Mutating a minibinder against molybdenum cofactor biosynthesis protein B

Target sequence: MKPDHVQPMTVSGAVITVSSSRTRETDTTGDTIKTLLEDAGIAITYYTIVPDRIETIRSEVIRALDQASCIVLNGGTGLTHDDCTIEAVTPLLDKQIDGFGELFRMMSFSEISSAAMLSRAVAGISGGKAIFCIPGSTGAAKLATSALIIPEIRHILTHANK

Starting binder sequence: GKKKLSLAQFKMLAREFFNILDAAEEEDDEEIEERLENVREILKGAGAPDEFVERFIEMIERVVERYRQ

A model of the two together, with the target as the first chain:
């Protein structure tokens, strides 16, 4: 009988950048996320840049789910008409991790502002794999990846596969 | 200077949050209460205002209620 604590497991990562303007040469945020995951022992098995379109985002998430267990989308999470990442991903989730967005927005309680309220983040489970939608700014993505995703991914996946 | 959670304090909070989700799945109300107190202690130790602490606890309690349905 194995303990109920986090199990050692191999985690593979996918990074999907949602942007209609970034290229592989200019995707500083995607590069930062990839480097952080790799430094934490999470091999990157899929990386792509997709435009801000629901159908295209959803198609690439489905492809990433076939290749990785930790899928990180950055960009397209605001409240403008073009921001549709969360709307594209949410129907794919079996279960949302309620509170992830609030936890993300409160990373610095002394800096909570109206601009922070415009930032959205979602995390959830699909077929035993984890999907994270985070903002496209490099600072926010770096913090979410290093402080939330990396430290907790094995815990999350252990529970998703019970 | 302004007060904010250190990266280490934030990681501790995230760990408590996910452990509370585990306890909620197992209906372990005593563990939930103990871990909510840990969250309060971490936030107060970091200098968080009382209003922030209570809003954060209320968020966690809303999440726990979803597991009971």
């Amino acid at each position: 009988m194995k303990p109920d604590h986090v199990q050692p497991m191999t985690v593979s990562g996918a990074v999907i950048t949602v942007s209609s303007s970034r290229t592989r040469e200019t995707d500083t945020t995607g590069d930062t996320i990839k480097t952080l995951l790799e430094d934490a022992g999470i091999a990157i098995t899929y990386y792509t840049i997709v435009p801000d379109r629901i159908e295209t985002i959803r198609s690439e998430v489905i492809r990433a789910l076939d290749q990785a267990s930790c899928i990180v989308l950055n960009g397209g999470t605001g409240l403008t008409h073009d921001d549709c990442t969360i709307e594209a991903v949410t129907p794919l989730l079996d279960k949302q991790i309620d509170g992830f967005g609030e936890l993300f927005r409160m990373m610095s309680f002394s800096e909570i502002s109206s601009a922070a309220m415009l930032s959205r983040a979602v995390a959830g489970i699909s077929g035993g794999k984890a999907i994270f939608c985070i903002p496209g700014s490099t600072g926010a993505a770096k913090l979410a990846t290093s402080a939330l995703i990396i430290p907790e991914i094995r815990h999350i996946l252990t529970h998703a596969n019970k | 200077g302004k007060k904010k959670l250190s990266l280490a304090q934030f990681k501790m909070l995230a760990r408590e949050f996910f452990n509370i989700l585990d306890a909620a799945e197992e209906e372990d109300d005593e563990e939930i209460e103990e871990r909510l107190e840990n969250v309060r202690e971490i936030l107060k130790g970091a200098g968080a205002p009382d209003e922030f602490v209570e809003r954060f606890i209320e968020m966690i309690e809303r999440v726990v209620e979803r597991y009971r349905q």

All structures and changes in binding described here are computational predictions, not experimental observations.

The first candidate makes three mutations in the starting binder, our initial incumbent: p.Lys4Val, p.Met59Gly and p.Arg66Ser. Lys4 grazes target Ser108 and Phe109, while in the third helix Met59 rests on target Glu102 and Arg66 forms a salt bridge with target Asp98. The candidate ranks worse and has no reliable placement. Losing a charge pair could contribute, as could putting flexible glycine in a helix.

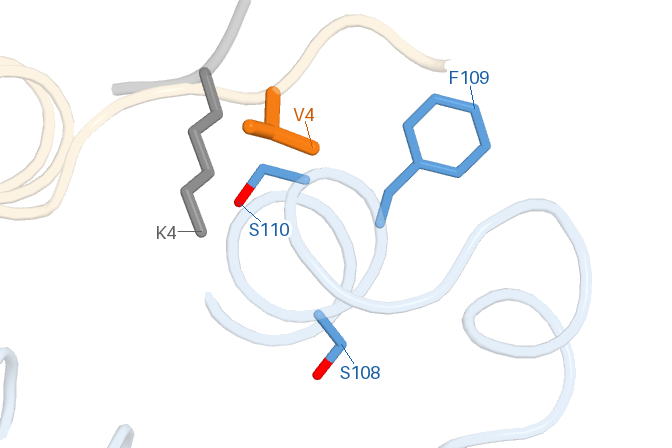
The p.Lys4Val site near target Ser108, Phe109 and Ser110, with the old side chain gray, the new one orange and target residues blue. Throughout, dashed lines are the polar contacts of just the one model drawn; the text goes by what most predictions agree on, which may be fewer bonds.

Next, p.Phe18Val accompanies p.Phe52Asp. Phe18, in the first helix, lies against target Glu152 and Ile156; Phe52, in the third, meets target Met106, Phe109 and Ile112. This pair ranks worse, and its pose is uncertain. Valine has less reach than phenylalanine, and aspartate probably suits a hydrophobic patch poorly.

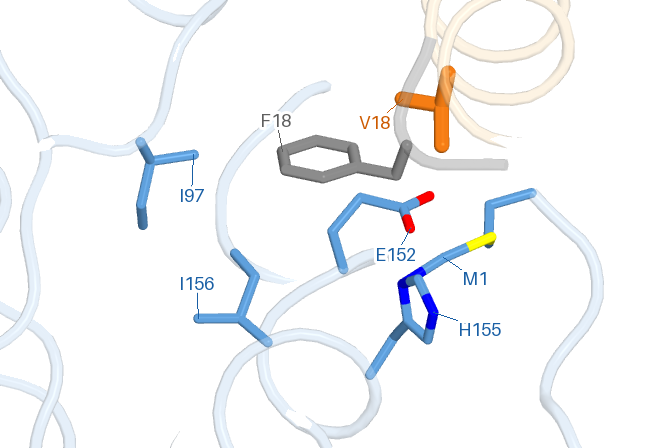
The p.Phe18Val site with target Ile97, Glu152, His155 and Ile156.

The same two rings, on the same target patches, are replaced in p.Phe18Ala with p.Phe52Met. Again the result ranks worse, without a dependable pose. Methionine keeps position 52 nonpolar, so an unwelcome charge cannot explain this case; lost aromatic surface at either site might.

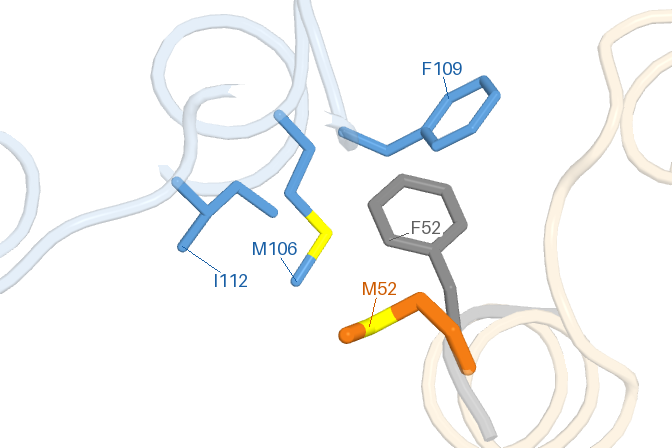
The p.Phe52Met variant overlaid on the incumbent's pose, beside target Met106, Phe109 and Ile112.

On its own, p.Phe17Asn replaces a first-helix ring that covers target Gly99 and Leu103. It ranks worse, and the binder cannot be placed with confidence. Glycine leaves room for a broad neighbor and leucine offers a nonpolar surface, so small, polar asparagine is probably a poor match for both.

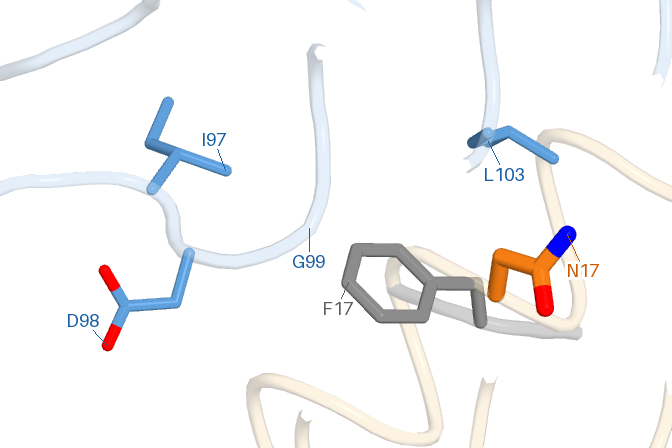
The p.Phe17Asn site with target Ile97, Asp98, Gly99 and Leu103.

Another candidate joins p.Phe18Gly, at the contact with target Glu152 and Ile156, to p.Ala46Ile, where the second helix touches target Phe109. The combination ranks worse and yields no trustworthy complex. Glycine may leave a gap and loosen the helix, while isoleucine may crowd its site. Three smaller replacements for Phe18 have now fared poorly, though never alone.

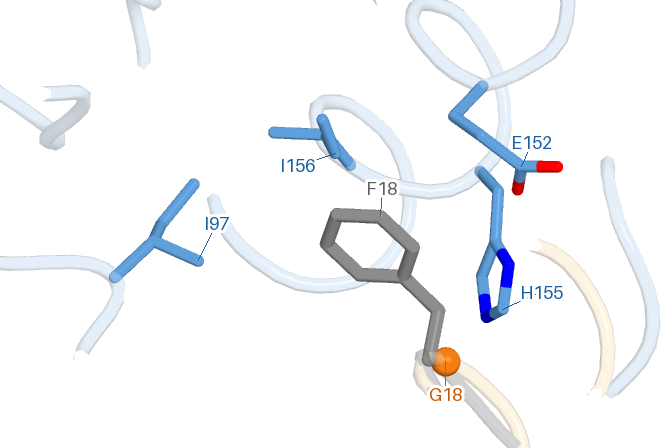
The p.Phe18Gly variant overlaid on the incumbent's pose, near target Ile97, Glu152, His155 and Ile156.

Now consider p.Lys2Met with p.Ala14Thr. Lys2, in the N-terminal loop, brushes target Ser110, and Ala14, in the first helix, only just reaches target Leu103 and Leu148. The candidate ranks far better and becomes the incumbent. Met2 settles against Ser110, while Thr14 hydrogen-bonds to the backbone of target Ala147 and packs with Ala147, Leu148 and Glu152. Threonine plausibly suits this spot because it supplies both a hydroxyl and a methyl group in little space, although the credit cannot be divided between the mutations.

The pose also shifts. Binder Leu7, Phe10 and Met59 gain contacts with target Ser146, Glu111 and Leu103, respectively. Binder Leu5 leaves target Phe109, and Phe10 leaves target Leu103 and Leu148.

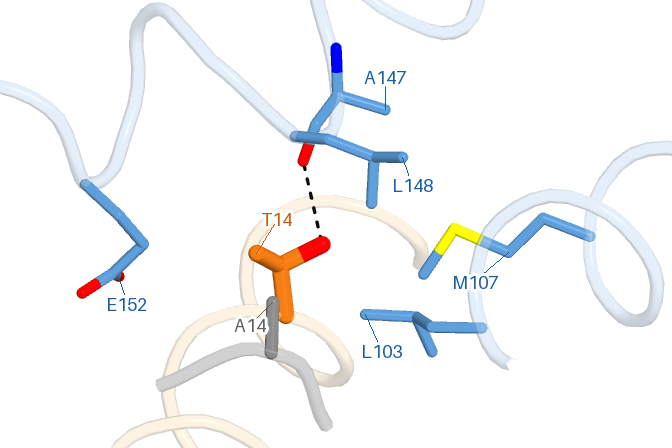
The p.Ala14Thr site with target Leu103, Met107, Ala147, Leu148 and Glu152.

From this incumbent, p.Thr14Arg alters the residue bonded to target Ala147, and p.Val63Lys alters a third-helix contact with target Asp98 and Gly99. Together they rank far worse, leaving the pose unresolved. Acidic target residues lie near both sites, but long, positive side chains may not fit where compact ones sit.

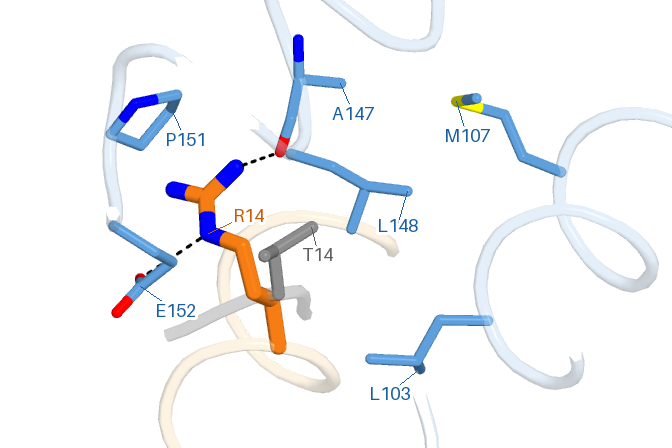
The p.Thr14Arg site with target Leu103, Met107, Ala147, Leu148, Pro151 and Glu152.

The reversion p.Met2Lys is paired with p.Arg66Ser. Met2 rests on target Ser110, and Arg66 now forms its salt bridge with target Glu102. This candidate ranks far worse, with no credible docking arrangement. Serine cannot replace the charge pair, but the simultaneous loss of methionine prevents a verdict on Thr14 as the sole source of the earlier gain.

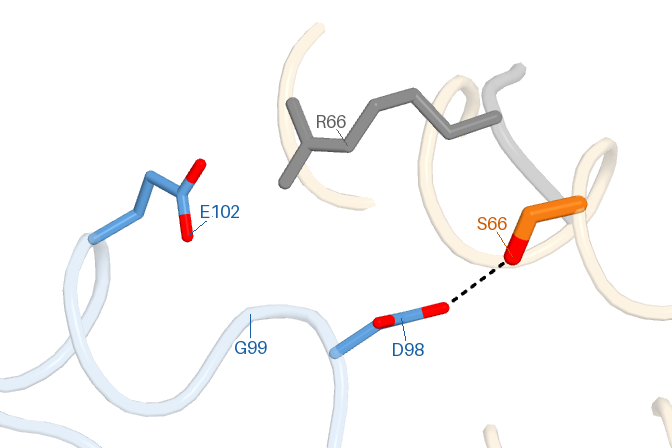
The p.Arg66Ser site with target Asp98, Gly99 and Glu102.

Two tryptophans enter the third helix through p.Phe52Trp and p.Arg55Trp. Phe52 packs with target Met106, Phe109 and Ser110, while Arg55 skims target Met106, Phe109 and Met117. The variant ranks far worse and finds no convincing pose. Two bulky rings a helical turn apart may be more than even this hydrophobic patch can accommodate.

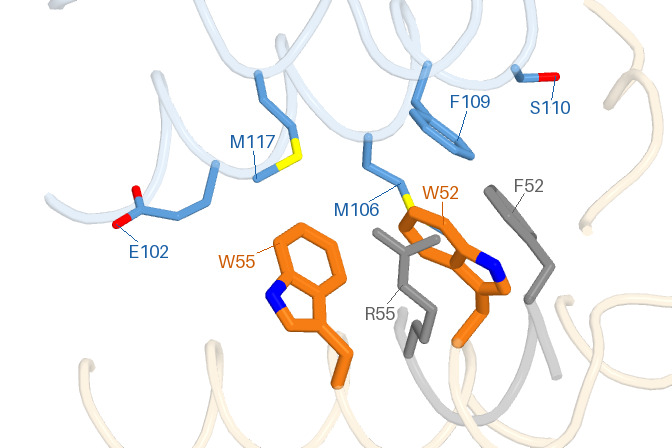
The p.Phe52Trp and p.Arg55Trp sites with target Glu102, Met106, Phe109, Ser110 and Met117.

The mutation p.Thr14Arg returns, this time with p.Leu21Lys. Thr14 holds its bond to target Ala147, and Leu21 lightly touches target Ile97 and Asp98. Here too the candidate ranks far worse, and its placement is doubtful. Two similar results with different partners cast suspicion on Arg14, though both partners also add a positive charge.

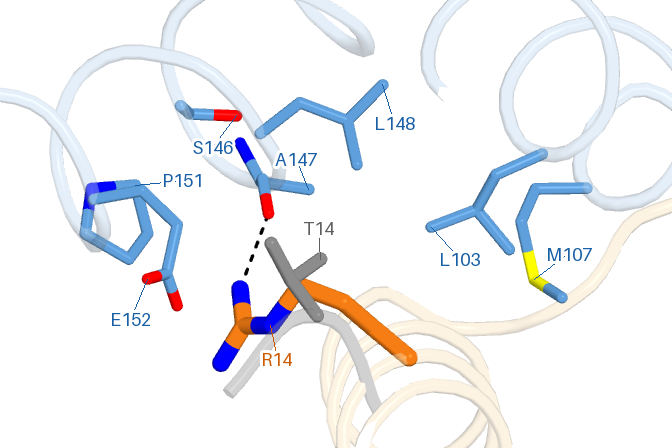
The p.Thr14Arg site with target Leu103, Met107, Ser146, Ala147, Leu148, Pro151 and Glu152.

Three first-helix residues change in p.Lys11Met, p.Phe17Ile and p.Asp22Lys. Lys11 leans on target Pro151, Phe17 covers target Gly99 and Leu103, and Asp22 hydrogen-bonds to target His155. The trio ranks far worse, and no reliable complex emerges. Isoleucine lacks the ring's flat face, and lysine cannot accept a hydrogen bond from histidine as aspartate can; either could matter.

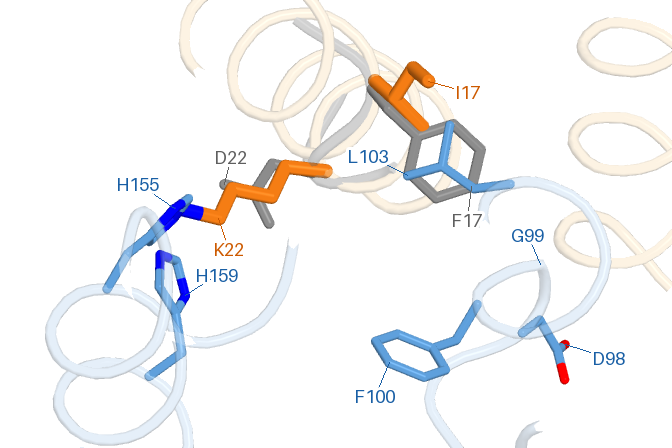
The p.Phe17Ile and p.Asp22Lys sites overlaid on the incumbent's pose, with target Asp98, Gly99, Leu103, His155 and His159.

Near the end of the third helix, p.Tyr67Lys replaces a ring lying against target Asp98. This single mutation ranks better and is carried forward. Lys67 makes only glancing contact with Asp98, while binder Asp22 gains a hydrogen bond to target His159. A positive charge may complement this acidic region better than tyrosine does, although no new salt bridge appears.

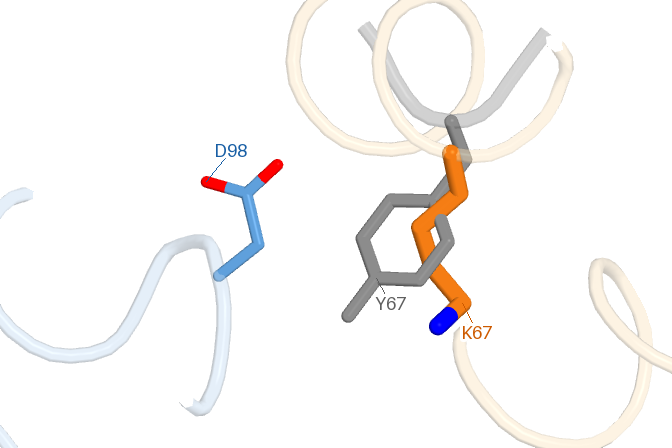
The p.Tyr67Lys site beside target Asp98.

In the first helix, p.Leu13Thr changes a residue that scarcely reaches target Met107. It ranks far worse. Thr13 has no persistent target contact, and binder Phe52 loses target Phe109, although binder Arg15 gains a hydrogen bond to the backbone of target Pro151 and packing with Glu152. These contacts do not readily explain so large a drop. Leucine may support the binder's own fold, and it favors helices more than threonine does.

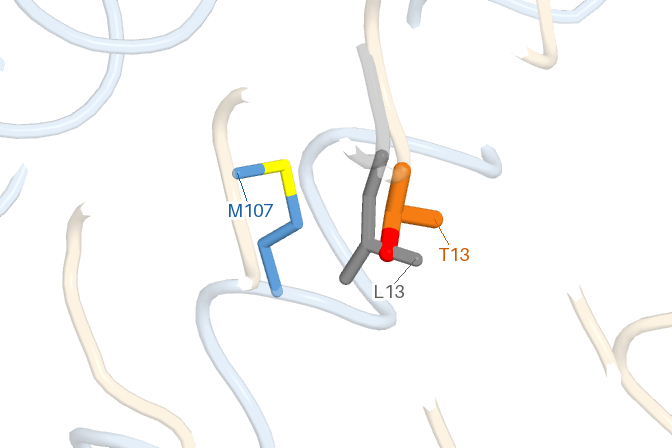
The p.Leu13Thr site beside target Met107.

Two leucines become polar in p.Leu5Asn and p.Leu21Glu. Leu5, in the N-terminal loop, grazes target Ser110 and Glu111, and Leu21 brushes target Ile97 and Asp98. The pair ranks far worse, with no well-defined pose. Glu21 could be repelled by Asp98, but Lys21 also appeared in a poor candidate, so the loss of hydrophobic packing may be the more general explanation.

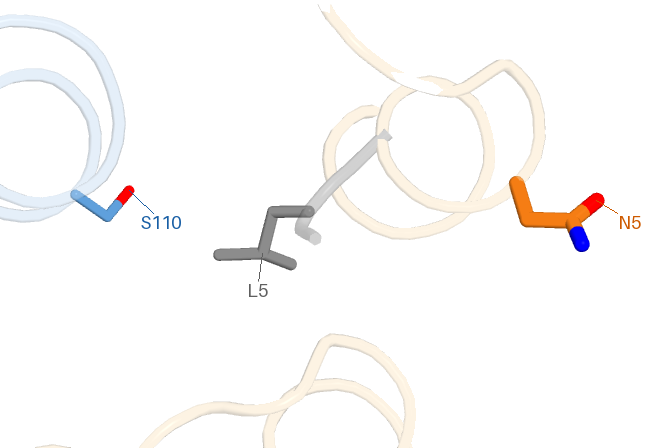
The p.Leu5Asn variant overlaid on the incumbent's pose, beside target Ser110.

The next candidate combines p.Lys11Gln, at the contact with target Pro151, and p.Phe52Tyr, at the contact with target Met106 and Phe109. It ranks better and takes over as incumbent. Both residues keep those contacts and add hydrogen bonds to the target backbone, Gln11 at Ser146 and Tyr52 at Met106. Tyr52 also touches target Ser110, and binder Lys4 gains target Glu111, while binder Thr14 loses its packing and Arg15 its salt bridge with target Glu152. Adding hydrogen bonds with little change in size probably helps, though neither mutation is tested alone.

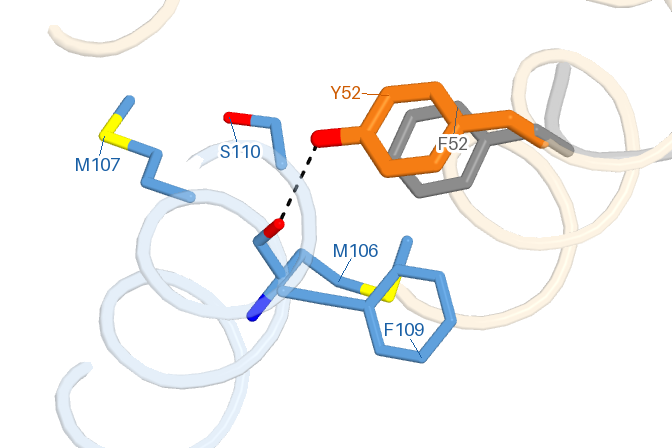
The p.Phe52Tyr site with target Met106, Met107, Phe109 and Ser110.

In p.Arg15Ile with p.Phe17Leu, the outgoing arginine sits at the fringe of target Pro151 and Glu152, and the outgoing ring covers target Gly99 and Leu103. This candidate ranks far worse, and its position on the target is uncertain. Asparagine, isoleucine and leucine at position 17 have all accompanied losses, suggesting that ring shape matters as well as hydrophobicity, though only asparagine was isolated.

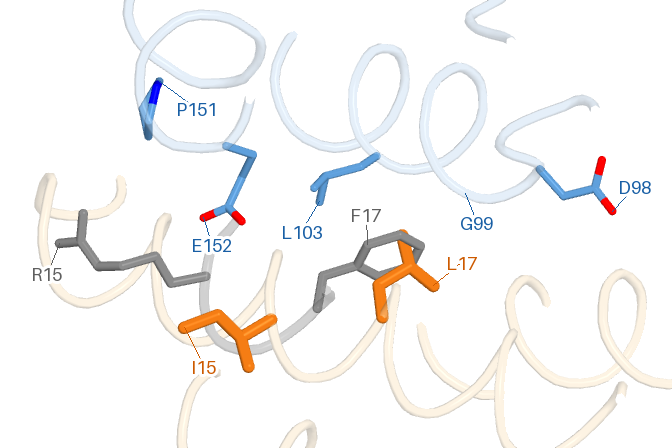
The p.Phe17Leu and p.Arg15Ile sites with target Asp98, Gly99, Leu103, Pro151 and Glu152.

Next come p.Phe10Ile and p.Asp22Pro, both in the first helix. Phe10 packs with target Met107, Glu111, Leu143 and Ala147; Asp22 hydrogen-bonds to target His155, His159 and the backbone of Met1, which it also rests against. The result ranks far worse. Ile10 retains all its predecessor's partners except Glu111, but Pro22 makes no lasting contact. New packing of binder Leu13 and Phe56 on target Met107, and Thr14 on target Glu152, does not compensate. Proline is the likelier cause, since it removes hydrogen bonds and can distort a helix.

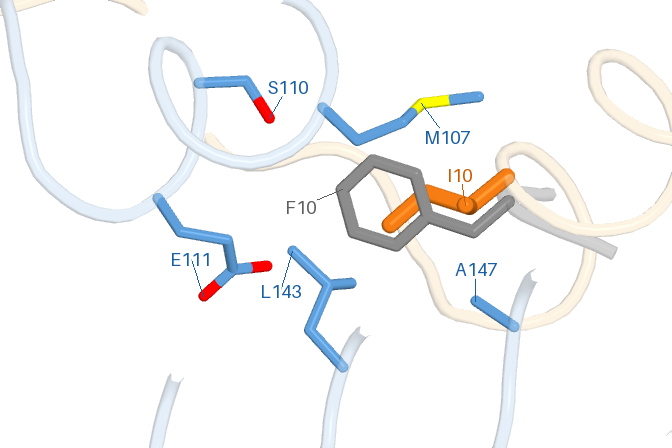
The p.Phe10Ile site with target Met107, Ser110, Glu111, Leu143 and Ala147.

Another candidate brings together p.Lys4Pro, p.Phe10Leu and p.Glu25Asp. Lys4 rests on target Glu111, Phe10 meets target Met107, Glu111, Leu143 and Ala147, and Glu25 has no stable contact. It ranks better and becomes the incumbent. Pro4 just brushes target Ser110 and Glu111, Leu10 keeps Met107 and Ala147, and Asp25 remains off the interface, while binder Thr14 gains target Leu103. The contacts alone do not explain the improvement. Proline may stiffen the loop, or leucine may let the helix settle closer; either way, position 10 evidently does not require a ring.

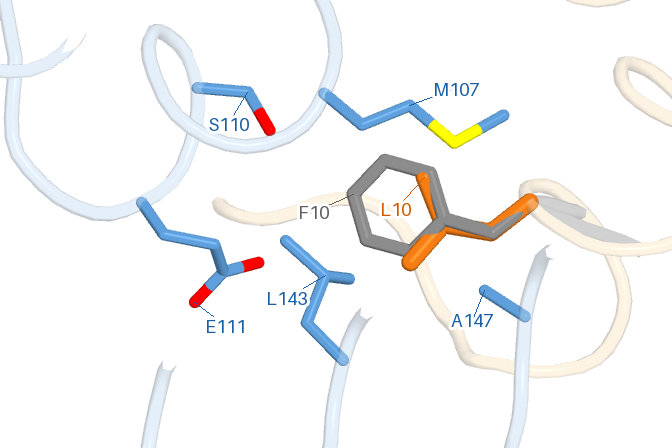
The p.Phe10Leu site with target Met107, Ser110, Glu111, Leu143 and Ala147.

This incumbent is the best design overall. It ranks far better than the start, has a confidently predicted interface, and carries p.Lys2Met, p.Lys4Pro, p.Phe10Leu, p.Lys11Gln, p.Ala14Thr, p.Glu25Asp, p.Phe52Tyr and p.Tyr67Lys.

Final binder sequence: GMKPLSLAQLQMLTREFFNILDAADEEDDEEIEERLENVREILKGAGAPDEYVERFIEMIERVVERKRQ

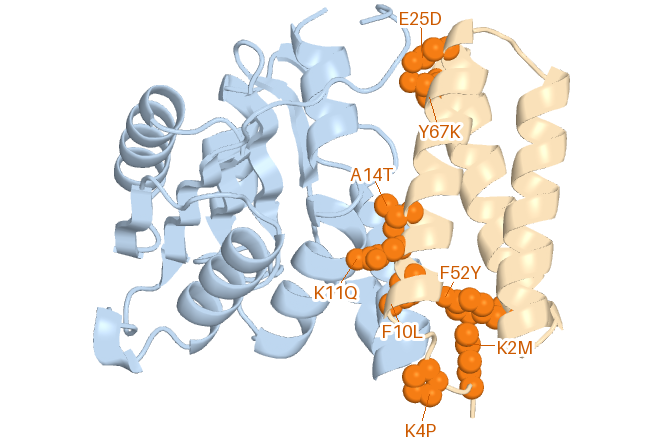
The final complex, with the target pale blue, the binder pale orange and side chains that differ from the start shown as orange spheres.

For this target, the predictions favor nonpolar packing from the binder's first and third helices, secured by well-placed hydrogen bonds. Binder Phe17 covers target Gly99 and Leu103, Phe18 meets target Ile97, Glu152 and Ile156, and Leu10, Phe56 and Met59 together cover target Leu103, Met106 and Met107. Binder Gln11, Thr14 and Tyr52 combine packing with hydrogen bonds to the target backbone at Ser146, Ala147 and Met106, respectively. At the edges, the favored design has Met2 against target Ser110, an acid at position 22 for target His155 and His159, and positive residues at 66 and 67 near the target's acidic Asp98 and Glu102.

The predictions disfavor removing the rings at binder positions 17, 18 and 52, placing long, charged residues at 14 or 63, pairing tryptophans at 52 and 55, and giving up Asp22 or Arg66. They also favor keeping the leucines at 5, 13 and 21, however slight their target contacts. Among these cautions, only those for Phe17 and Leu13 rest on single mutations; the others are inferred from combinations.